# Reshaping a minibinder against a cupin barrel protein

An isoleucine just short of the C-terminus marks the site examined here, a patch of loops and helices on the Cupin 2 conserved barrel domain-containing protein from Actinomycetota. Every structure and every effect on binding described below came from computation, not experiment.

The target sequence, possibly one domain of the protein: MHVSTSDLPIKMNALGAVARHQGDFGTAFGTLAAEHLVLATGVDVAPLLAGLDDGLCFAPHWGYLIRGRVVVTYGDGSTEVCDAGQCVHWPAGHTVRVEDEAEIVMFSPAAEHHAVMNHMLGVLATIPA

The starting binder, a helical miniprotein of 63 residues: SRDARTLSAIEGLIKSFAEAKNVKFLEELLSYLQNHDASPENRATAERLKRMARRAIAEIRAQ

Predicted structure:
């Protein structure tokens, strides 16, 4: 799911404080990892996820898209376009492709994220620097 | 095998970077393929991927 910061419902607007809030933004448990990603145009993680169950990332992500555009594809074949200025939540079972160079701050469950990252690094480790 | 998985990943990346017209990363992938011999069973695939990357770079540069 995605939502522009300006589309988040106002919960408080008083005395110089404006707070926007959405209480239903996915479910997380346990320890979170944080990421800062800079992803060039044309980056596609789907080839790097080969060998995982259904070839999909099983780590749910929460974040903010600082700039760019990405396309998220889910296991049912549905797609979601995320643009700069949006809060995002990508449930487990996704891939990501970069349409326009993207900068993202992202939070994910640490264990699931570590496992997916290790898988992708394992695929890349056969590509010497 | 690990070689086959890696070459399959490289093929997907070549296609995506070609569609995005990202010559820089097409050249990095081509350099990898040129500087690393595939196992005997994967050599034909590696050669096909080199041709794919070269063609994509040439087509982008001709535009």
């Amino acid at each position: 799911m995605h939502v522009s910061t300006s589309d988040l419902p106002i919960k408080m607007n008083a005395l110089g404080a404006v707070a926007r809030h959405q209480g239903d933004f996915g479910t997380a448990f346990g320890t979170l990892a944080a990421e800062h990603l800079v992803l060039a145009t044309g980056v596609d993680v789907a080839p790097l996820l080969a060998g995982l169950d259904d070839g999909l990332c099983f780590a749910p992500h929460w974040g903010y898209l600082i700039r760019g555009r990405v396309v998220v594809t889910y296991g049912d074949g549905s797609t979601e376009v995320c643009d700069a200025g949006q809060c995002v939540h990508w449930p487990a079972g996704h891939t990501v492709r970069v349409e326009d160079e993207a900068e993202i701050v992202m939070f994910s469950p640490a264990a699931e994220h570590h496992a997916v990252m290790n898988h992708m690094l394992g695929v890349l480790a056969t590509i010497p620097a | 095998s690990r070689d086959a998985r890696t070459l399959s990943a490289i093929e997907g990346l070549i296609k995506s970077f070609a569609e995005a017209k990202n010559v820089k990363f097409l050249e990095e992938l081509l350099s990898y393929l040129q500087n690393h011999d595939a196992s005997p069973e994967n050599r034909a695939t590696a050669e096909r991927l080199k041709r794919m990357a070269r063609r994509a770079i040439a087509e982008i540069r001709a535009q």

Each design made one or two replacements in the baseline, meaning the best binder up to that point. Replaced residues always belong to the binder, and their contact partners to the target.

## Design 1: p.Thr6Ala

Thr6, in the binder's first helix, hydrogen-bonded to target Thr126 and rested against it and Ile127. Once scored, the replacement was predicted to be about neutral, so the baseline stayed. Ala6 only grazed Val123, which suggested that the threonine's contacts were worth little in this setting.

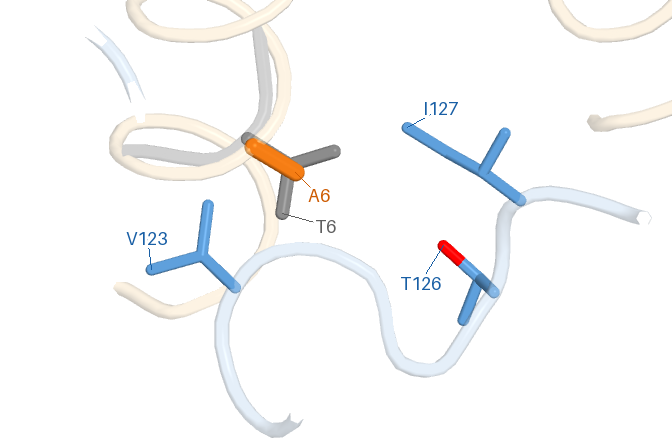
The p.Thr6Ala replacement, with the old side chain gray, the new one orange, and target Val123, Thr126 and Ile127 blue. Throughout, dashed lines are the polar contacts of just the one model drawn; only those that persist from model to model count as bonds in the text.

## Design 2: p.Asp3Glu and p.Tyr32Gln

Asp3, in the first helix, had no steady partner. Tyr32, in the second, hydrogen-bonded to the target's Thr126 backbone and lay against Ile127 and Pro128. Predicted affinity stood above the baseline's, and both replacements were carried forward.

The longer Glu3 reached Thr126, while Gln32 kept only Ile127. Binder Thr6 gained a hydrogen bond to the Val123 backbone, and binder His36 met Ile127 as binder Ile10 left it. Either replacement could have supplied the gain.

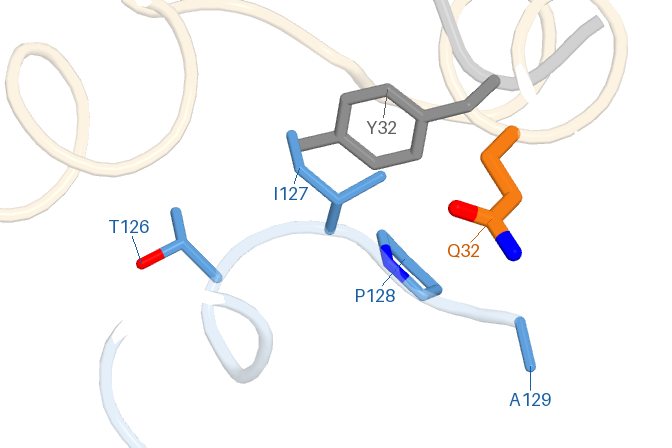
The p.Tyr32Gln replacement beside target Thr126, Ile127, Pro128 and Ala129.

## Design 3: p.Thr6Ala

Thr6 now touched target Val123, Leu124, Thr126 and Ile127, hydrogen-bonding to Thr126 and the Val123 backbone. In silico, alanine was expected to raise affinity, and this design became the baseline.

Ala6 nestled against Thr126 and Ile127, while binder Glu3 eased off Thr126 and binder Gln32 left Ile127. Lost contacts hardly explain a gain, though a smaller side chain may have seated the helix more comfortably. The same replacement had been neutral earlier, so its value depended on the surrounding sequence.

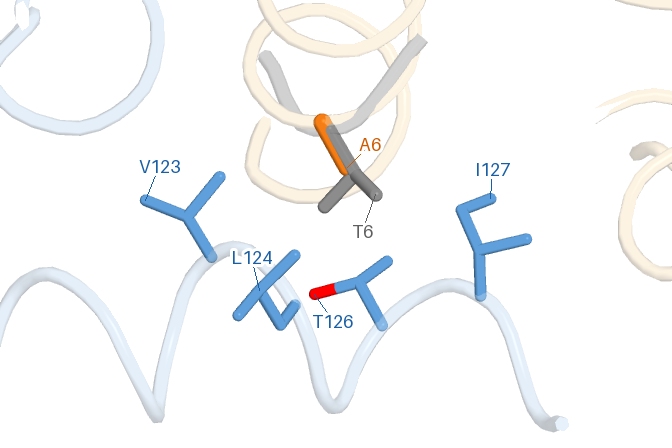
The p.Thr6Ala replacement with target Val123, Leu124, Thr126 and Ile127.

## Design 4: p.Ala20Tyr and p.Gln32Val

Ala20, late in the first helix, touched target Thr41, and Gln32 now touched Ala129. Frankly, the prediction looked like a long step backward, and neither replacement was kept. Tyr20 spread across Thr41, Gly42, Arg97 and Glu99, hydrogen-bonding to Arg97, and Val32 met Ile127. However, the binder shifted and its Leu13 left Pro47, so the new contacts may have come at the expense of the overall fit.

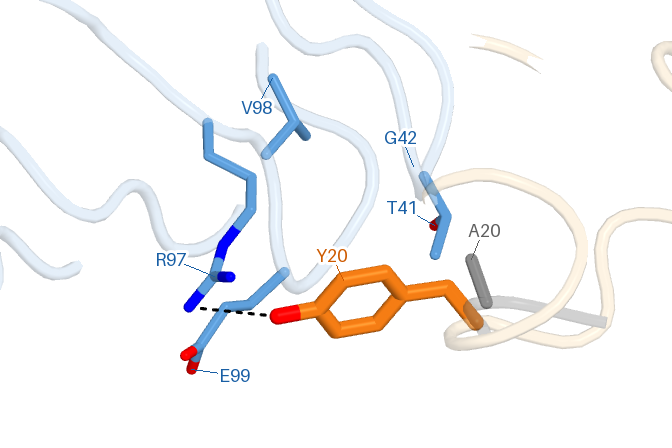
The p.Ala20Tyr replacement near target Thr41, Gly42, Arg97 and Glu99.

## Design 5: p.Gln32Val

Here Gln32, resting on target Ala129, was replaced alone. The computed verdict was detrimental, and the baseline held. Val32 touched Ile127 instead, and binder Arg2 met Thr126. Short, branched valine probably suited the target's tail less well. The milder loss implied that Tyr20 had added harm of its own in design 4.

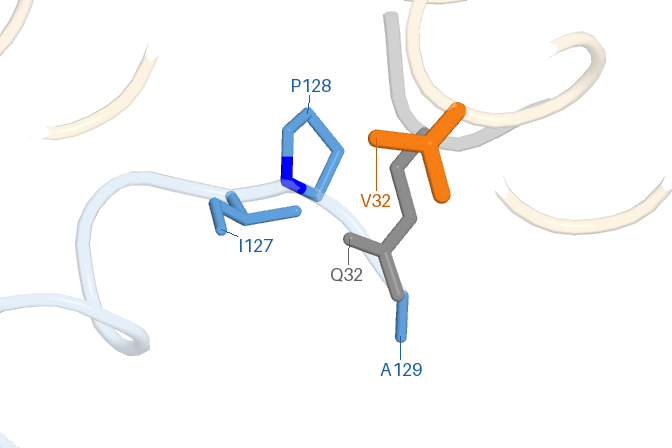
The p.Gln32Val replacement beside target Ile127, Pro128 and Ala129.

## Design 6: p.Arg2His and p.Glu3Asp

At the start of the first helix, Arg2 brushed target Gly122 and Thr126, and Glu3 brushed Thr126. Predicted affinity fell far below the baseline's, and the pair was dropped. The binder could not be placed reliably, and such faint original contacts did not explain so large a loss.

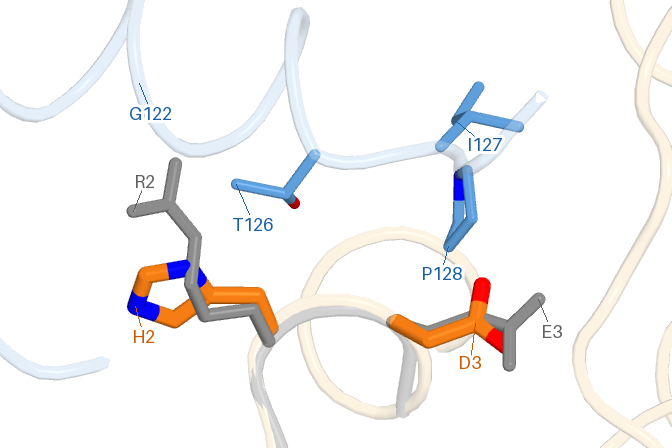
The p.Arg2His and p.Glu3Asp replacements with target Gly122, Thr126, Ile127 and Pro128.

## Design 7: p.Phe25Ile and p.Gln32Arg

In the second helix, Phe25 leaned on target Ala40 and Gln32 on Ala129. In silico, the pair was expected to raise affinity greatly, and both entered the baseline.

Ile25 only skimmed Ala40, but Arg32 hydrogen-bonded to the backbones of Leu124 and Ile127 and lay along Pro128 and Ala129. Binder Leu13 also gained Leu48. Arginine's long reach and multiple hydrogen-bond donors plausibly suited the carbonyls exposed where a target helix ends, although this design could not divide the credit.

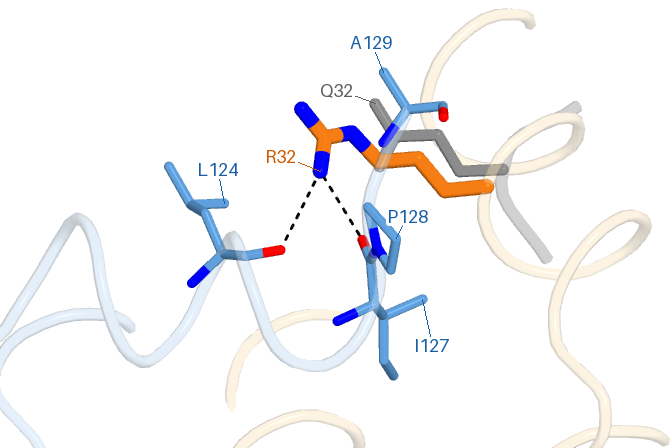
The p.Gln32Arg replacement with target Leu124, Ile127, Pro128 and Ala129.

## Design 8: p.Ala20Thr

Ala20 set its methyl group against target Thr41. The threonine mutant looked like a step backward in the prediction and was set aside. Thr20 touched Gly42 as well as Thr41. As with tyrosine, more contact brought no benefit, perhaps because this position had little room or favored alanine's strong tendency to form helix.

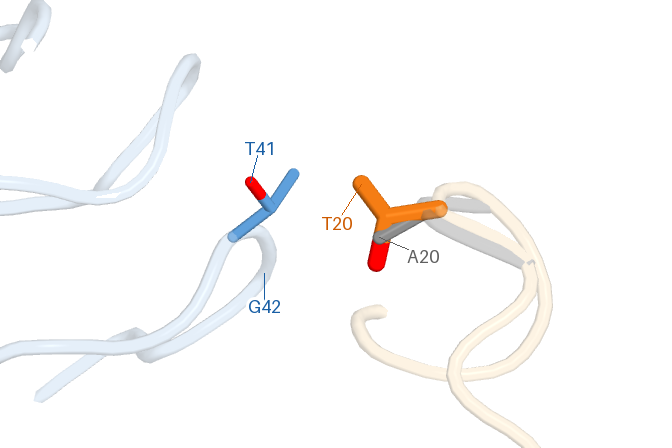
The p.Ala20Thr replacement beside target Thr41 and Gly42.

## Design 9: p.His36Leu

His36, in the loop after the second helix, lay against target Ile127. The computed verdict on leucine was detrimental, so histidine stayed. Leu36 merely grazed Thr126 and Pro128. Target Ile127 traded binder Ala6 and Leu7 for Ile10 and Arg32, and Arg32 lost its bond to Leu124. Histidine may have helped hold the target's tail in register.

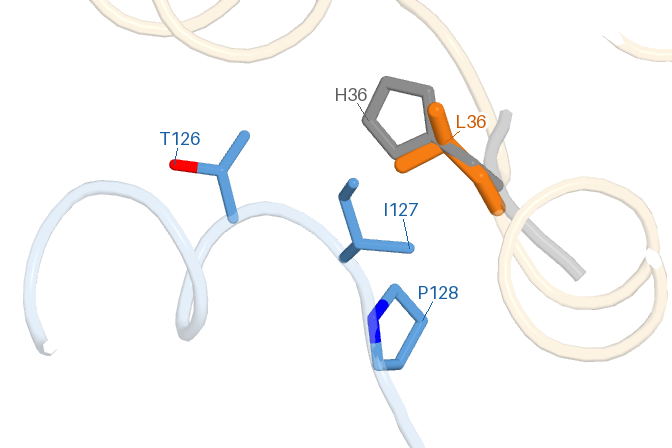
The p.His36Leu replacement near target Thr126, Ile127 and Pro128.

## Design 10: p.Arg32Tyr and p.Arg55Glu

Arg32 bonded to the target backbone at Leu124 and Ile127, whereas Arg55, in the binder's third helix, had no steady partner. Predicted affinity stood far below the baseline's, and both arginines were retained. No dependable binding arrangement emerged. Losing the backbone bonds was a plausible cause, but the charge reversal at position 55 could also have mattered.

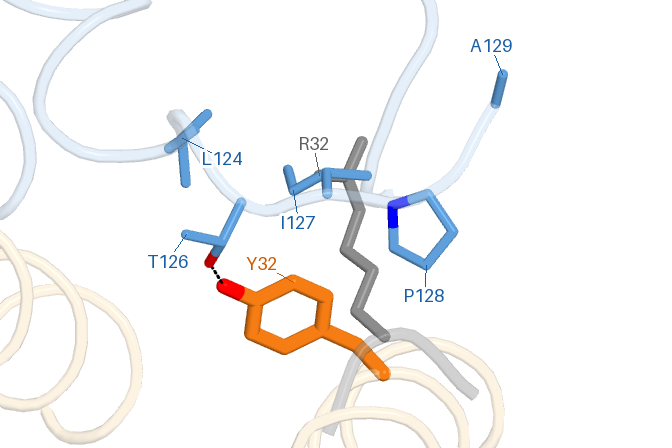
The p.Arg32Tyr replacement with target Leu124 and Thr126 through Ala129.

## Design 11: p.Arg32Met

Besides bonding to the target backbone, Arg32 lay along Pro128 and Ala129. In silico, methionine was expected to lower affinity, and it was not adopted. Met32 covered Ile127, Pro128 and Ala129 but made no hydrogen bonds, and binder Leu13 lost Leu48. This single replacement suggested that arginine's polar tip offered something a long, greasy chain could not.

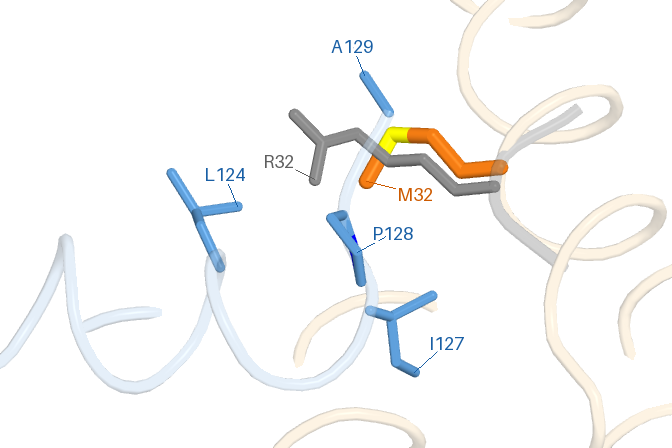
The p.Arg32Met replacement beside target Leu124, Ile127, Pro128 and Ala129.

## Design 12: p.Ala9Val

Ala9, midway along the first helix, sat against target Pro47. Honestly, the modelled mutant looked like a major setback, and alanine stayed. Val9 kept Pro47 and added Val123, but binder Ala6 and Leu7 lost Ile127, and binder Leu13 lost Leu48. Despite some new contacts along the target's tail, the extra bulk probably wedged the helix out of its seat.

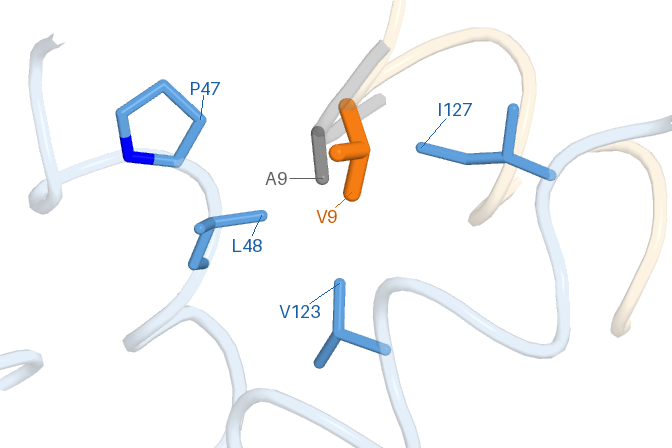
The p.Ala9Val replacement among target Pro47, Leu48, Val123 and Ile127.

## Design 13: p.Leu13Arg and p.Ile25Val

Leu13, in the first helix, covered target Pro47 and Leu48, while Ile25 scarcely reached Ala40. The computed verdict was strongly detrimental, leaving the baseline unchanged. The binder's position was too uncertain for contacts to be read. Putting a charge on a nonpolar patch seemed the likelier cause, though neither replacement was tested alone.

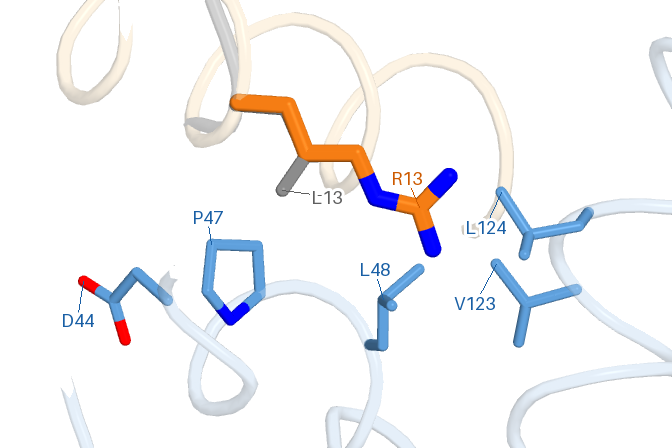
The p.Leu13Arg replacement, overlaid on the earlier design's pose, with target Asp44, Pro47, Leu48, Val123 and Leu124.

## Design 14: p.Asn22Val

Asn22, in the loop between the first two helices, hydrogen-bonded to the target's Thr41 backbone. Predicted affinity with valine stood far below the baseline's, so asparagine remained. No trustworthy placement was found. Valine's side chain cannot make that bond, and its branching may also have strained the turn.

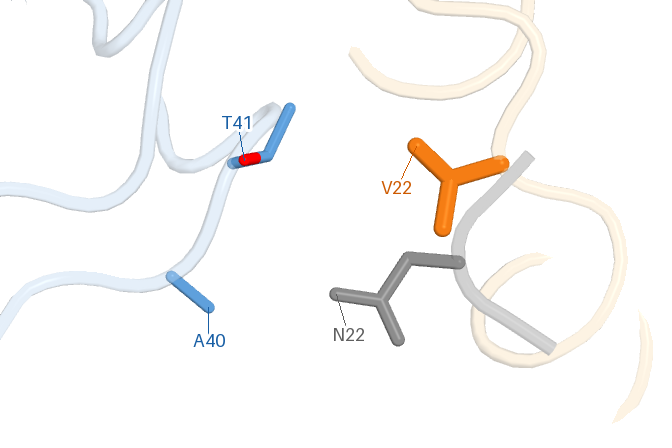
The p.Asn22Val replacement beside target Ala40 and Thr41.

## Design 15: p.Glu3Asp and p.His36Phe

Glu3 lightly touched target Thr126, and His36 rested on Ile127. In silico, the pair was expected to lower affinity sharply, and it was discarded. Asp3 had no lasting contact, and Phe36 moved to Pro128. Binder Ala6 and Leu7 lost Ile127, and binder Leu13 lost Leu48. The echo of design 9 pointed toward position 36, without clearing Asp3.

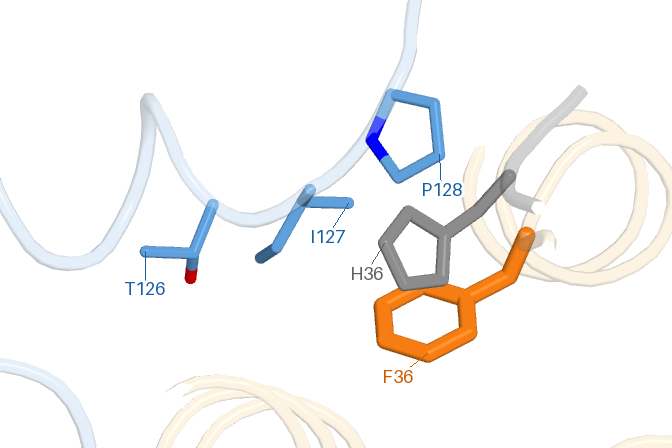
The p.His36Phe replacement near target Thr126, Ile127 and Pro128.

## Design 16: p.Ser16Thr and p.Phe17Gln

In the first helix, Ser16 hydrogen-bonded to the target's Gly42 backbone, and Phe17 covered Gly42 and Val43. The prediction looked like a big step backward, and the baseline held. Thr16 touched Asp44 and Gln17 took over the Gly42 bond, while binder Ala9 left Pro47 and binder Ala20 left Thr41. A relocated hydrogen bond apparently could not make up for lost packing.

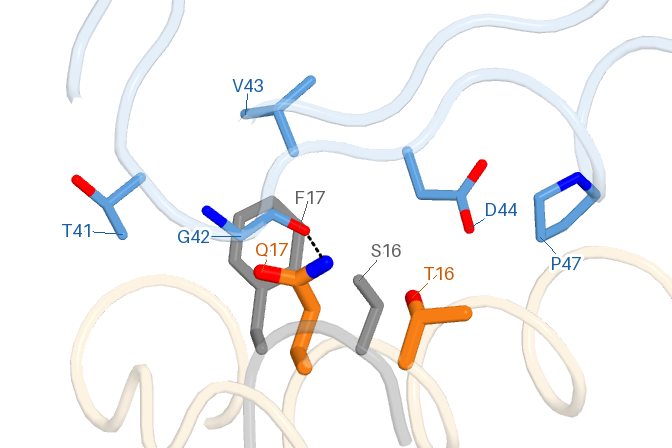
The p.Ser16Thr and p.Phe17Gln replacements with target Thr41 through Asp44 and Pro47.

## Design 17: p.Ala6Gly and p.Arg32Lys

Ala6 touched target Thr126 and Ile127, and Arg32 bridged the Leu124 and Ile127 backbones. Once scored, the pair was predicted to be strongly detrimental and was not kept. Gly6 only brushed Val123 and Thr126, Lys32 bonded to the Ala129 backbone instead, and binder Leu13 lost Leu48. Glycine tends to loosen helices and lysine lacks arginine's forked tip, so both may have contributed.

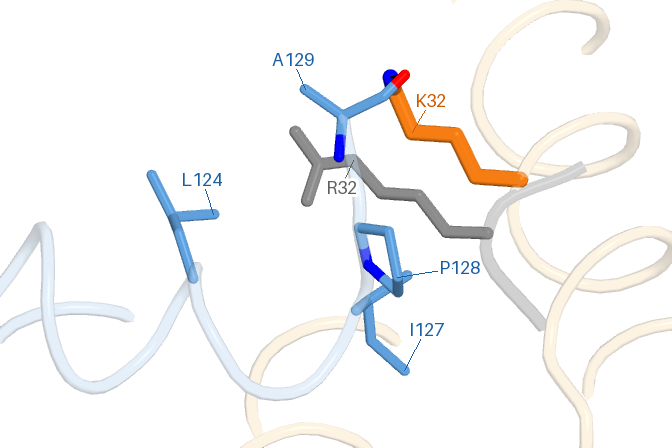
The p.Arg32Lys replacement with target Leu124, Ile127, Pro128 and Ala129.

## Design 18: p.Leu7Ser and p.Ala9Ser

Leu7 and Ala9, both in the first helix, met target Ile127 and Pro47 respectively. Predicted affinity stood far below the baseline's, and neither serine was retained. Ser7 lost steady contact, while Ser9 bonded to the Pro47 backbone. Binder Ala6 left Ile127, and binder Arg32 lost its backbone bonds. Hydroxyl groups, which are costly to strip of water, probably suited these nonpolar partners poorly.

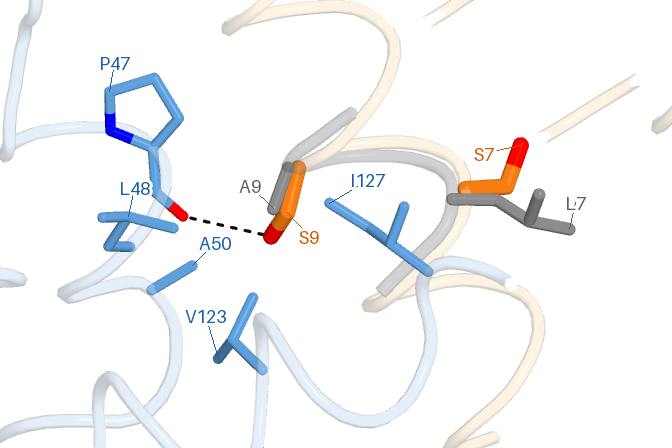
The p.Leu7Ser and p.Ala9Ser replacements among target Pro47, Leu48, Ala50, Val123 and Ile127.

## Design 19: p.Phe17Thr

Phe17 lay across target Gly42 and Val43. In silico, threonine was expected to lower affinity, so phenylalanine stayed. Thr17 hardly reached Gly42, and binder Ser16 moved its hydrogen bond from Gly42 to Asp44. Glycine leaves the backbone exposed, and a broad ring probably covered it better than a smaller polar group could.

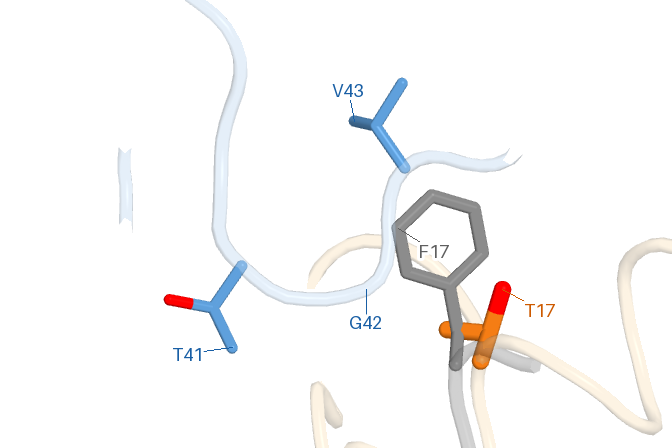
The p.Phe17Thr replacement beside target Thr41, Gly42 and Val43.

## The resulting binder

Design 7 was the best of the series, with predicted binding far better than that of the start. It carried p.Asp3Glu, p.Thr6Ala, p.Phe25Ile and p.Tyr32Arg.

Its sequence: SREARALSAIEGLIKSFAEAKNVKILEELLSRLQNHDASPENRATAERLKRMARRAIAEIRAQ

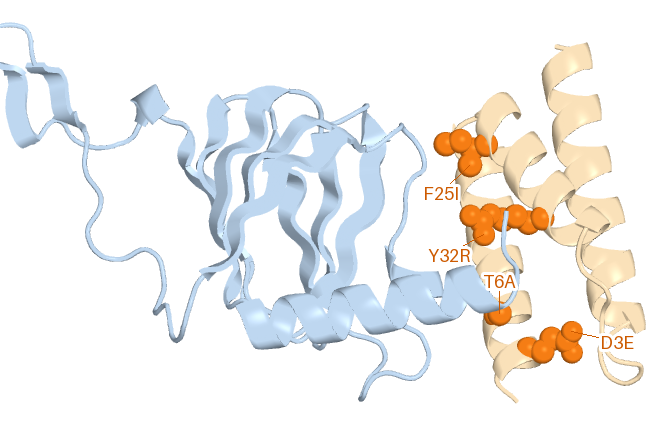
The whole final complex, with the target pale blue, the binder pale orange, and side chains that differ from the start as orange spheres.

## What this target wants from a binder

At the target's C-terminal end, the predictions favored arginine at binder position 32, bonding to the Leu124 and Ile127 backbones, with binder Ala6, Leu7 and His36 gathered around Ile127. In the final model, binder Arg2 also hydrogen-bonded to Thr126 and binder Arg5 touched Ala50 and Gly51, though their individual worth was untested, as was that of binder Glu3 and Ile25.

Along the target stretch from Thr41 to Leu48, the predictions favored a mix of small and large nonpolar side chains: alanine at binder positions 9 and 20, leucine at 13 over Pro47 and Leu48, and phenylalanine at 17 over Gly42 and Val43. Binder Ser16 and Asn22 added short polar groups that bonded to the target backbone.

The predictions disfavored extra bulk at binder positions 9 and 20, valine at 22, valine or methionine at 32, leucine at 36 and threonine at 17. Designs with polar side chains at 7, 9 or 13 also fared badly, though that evidence came only from paired replacements. Overall, they favored a close nonpolar fit secured by hydrogen bonds to the target's backbone over extra contacts that disturbed it.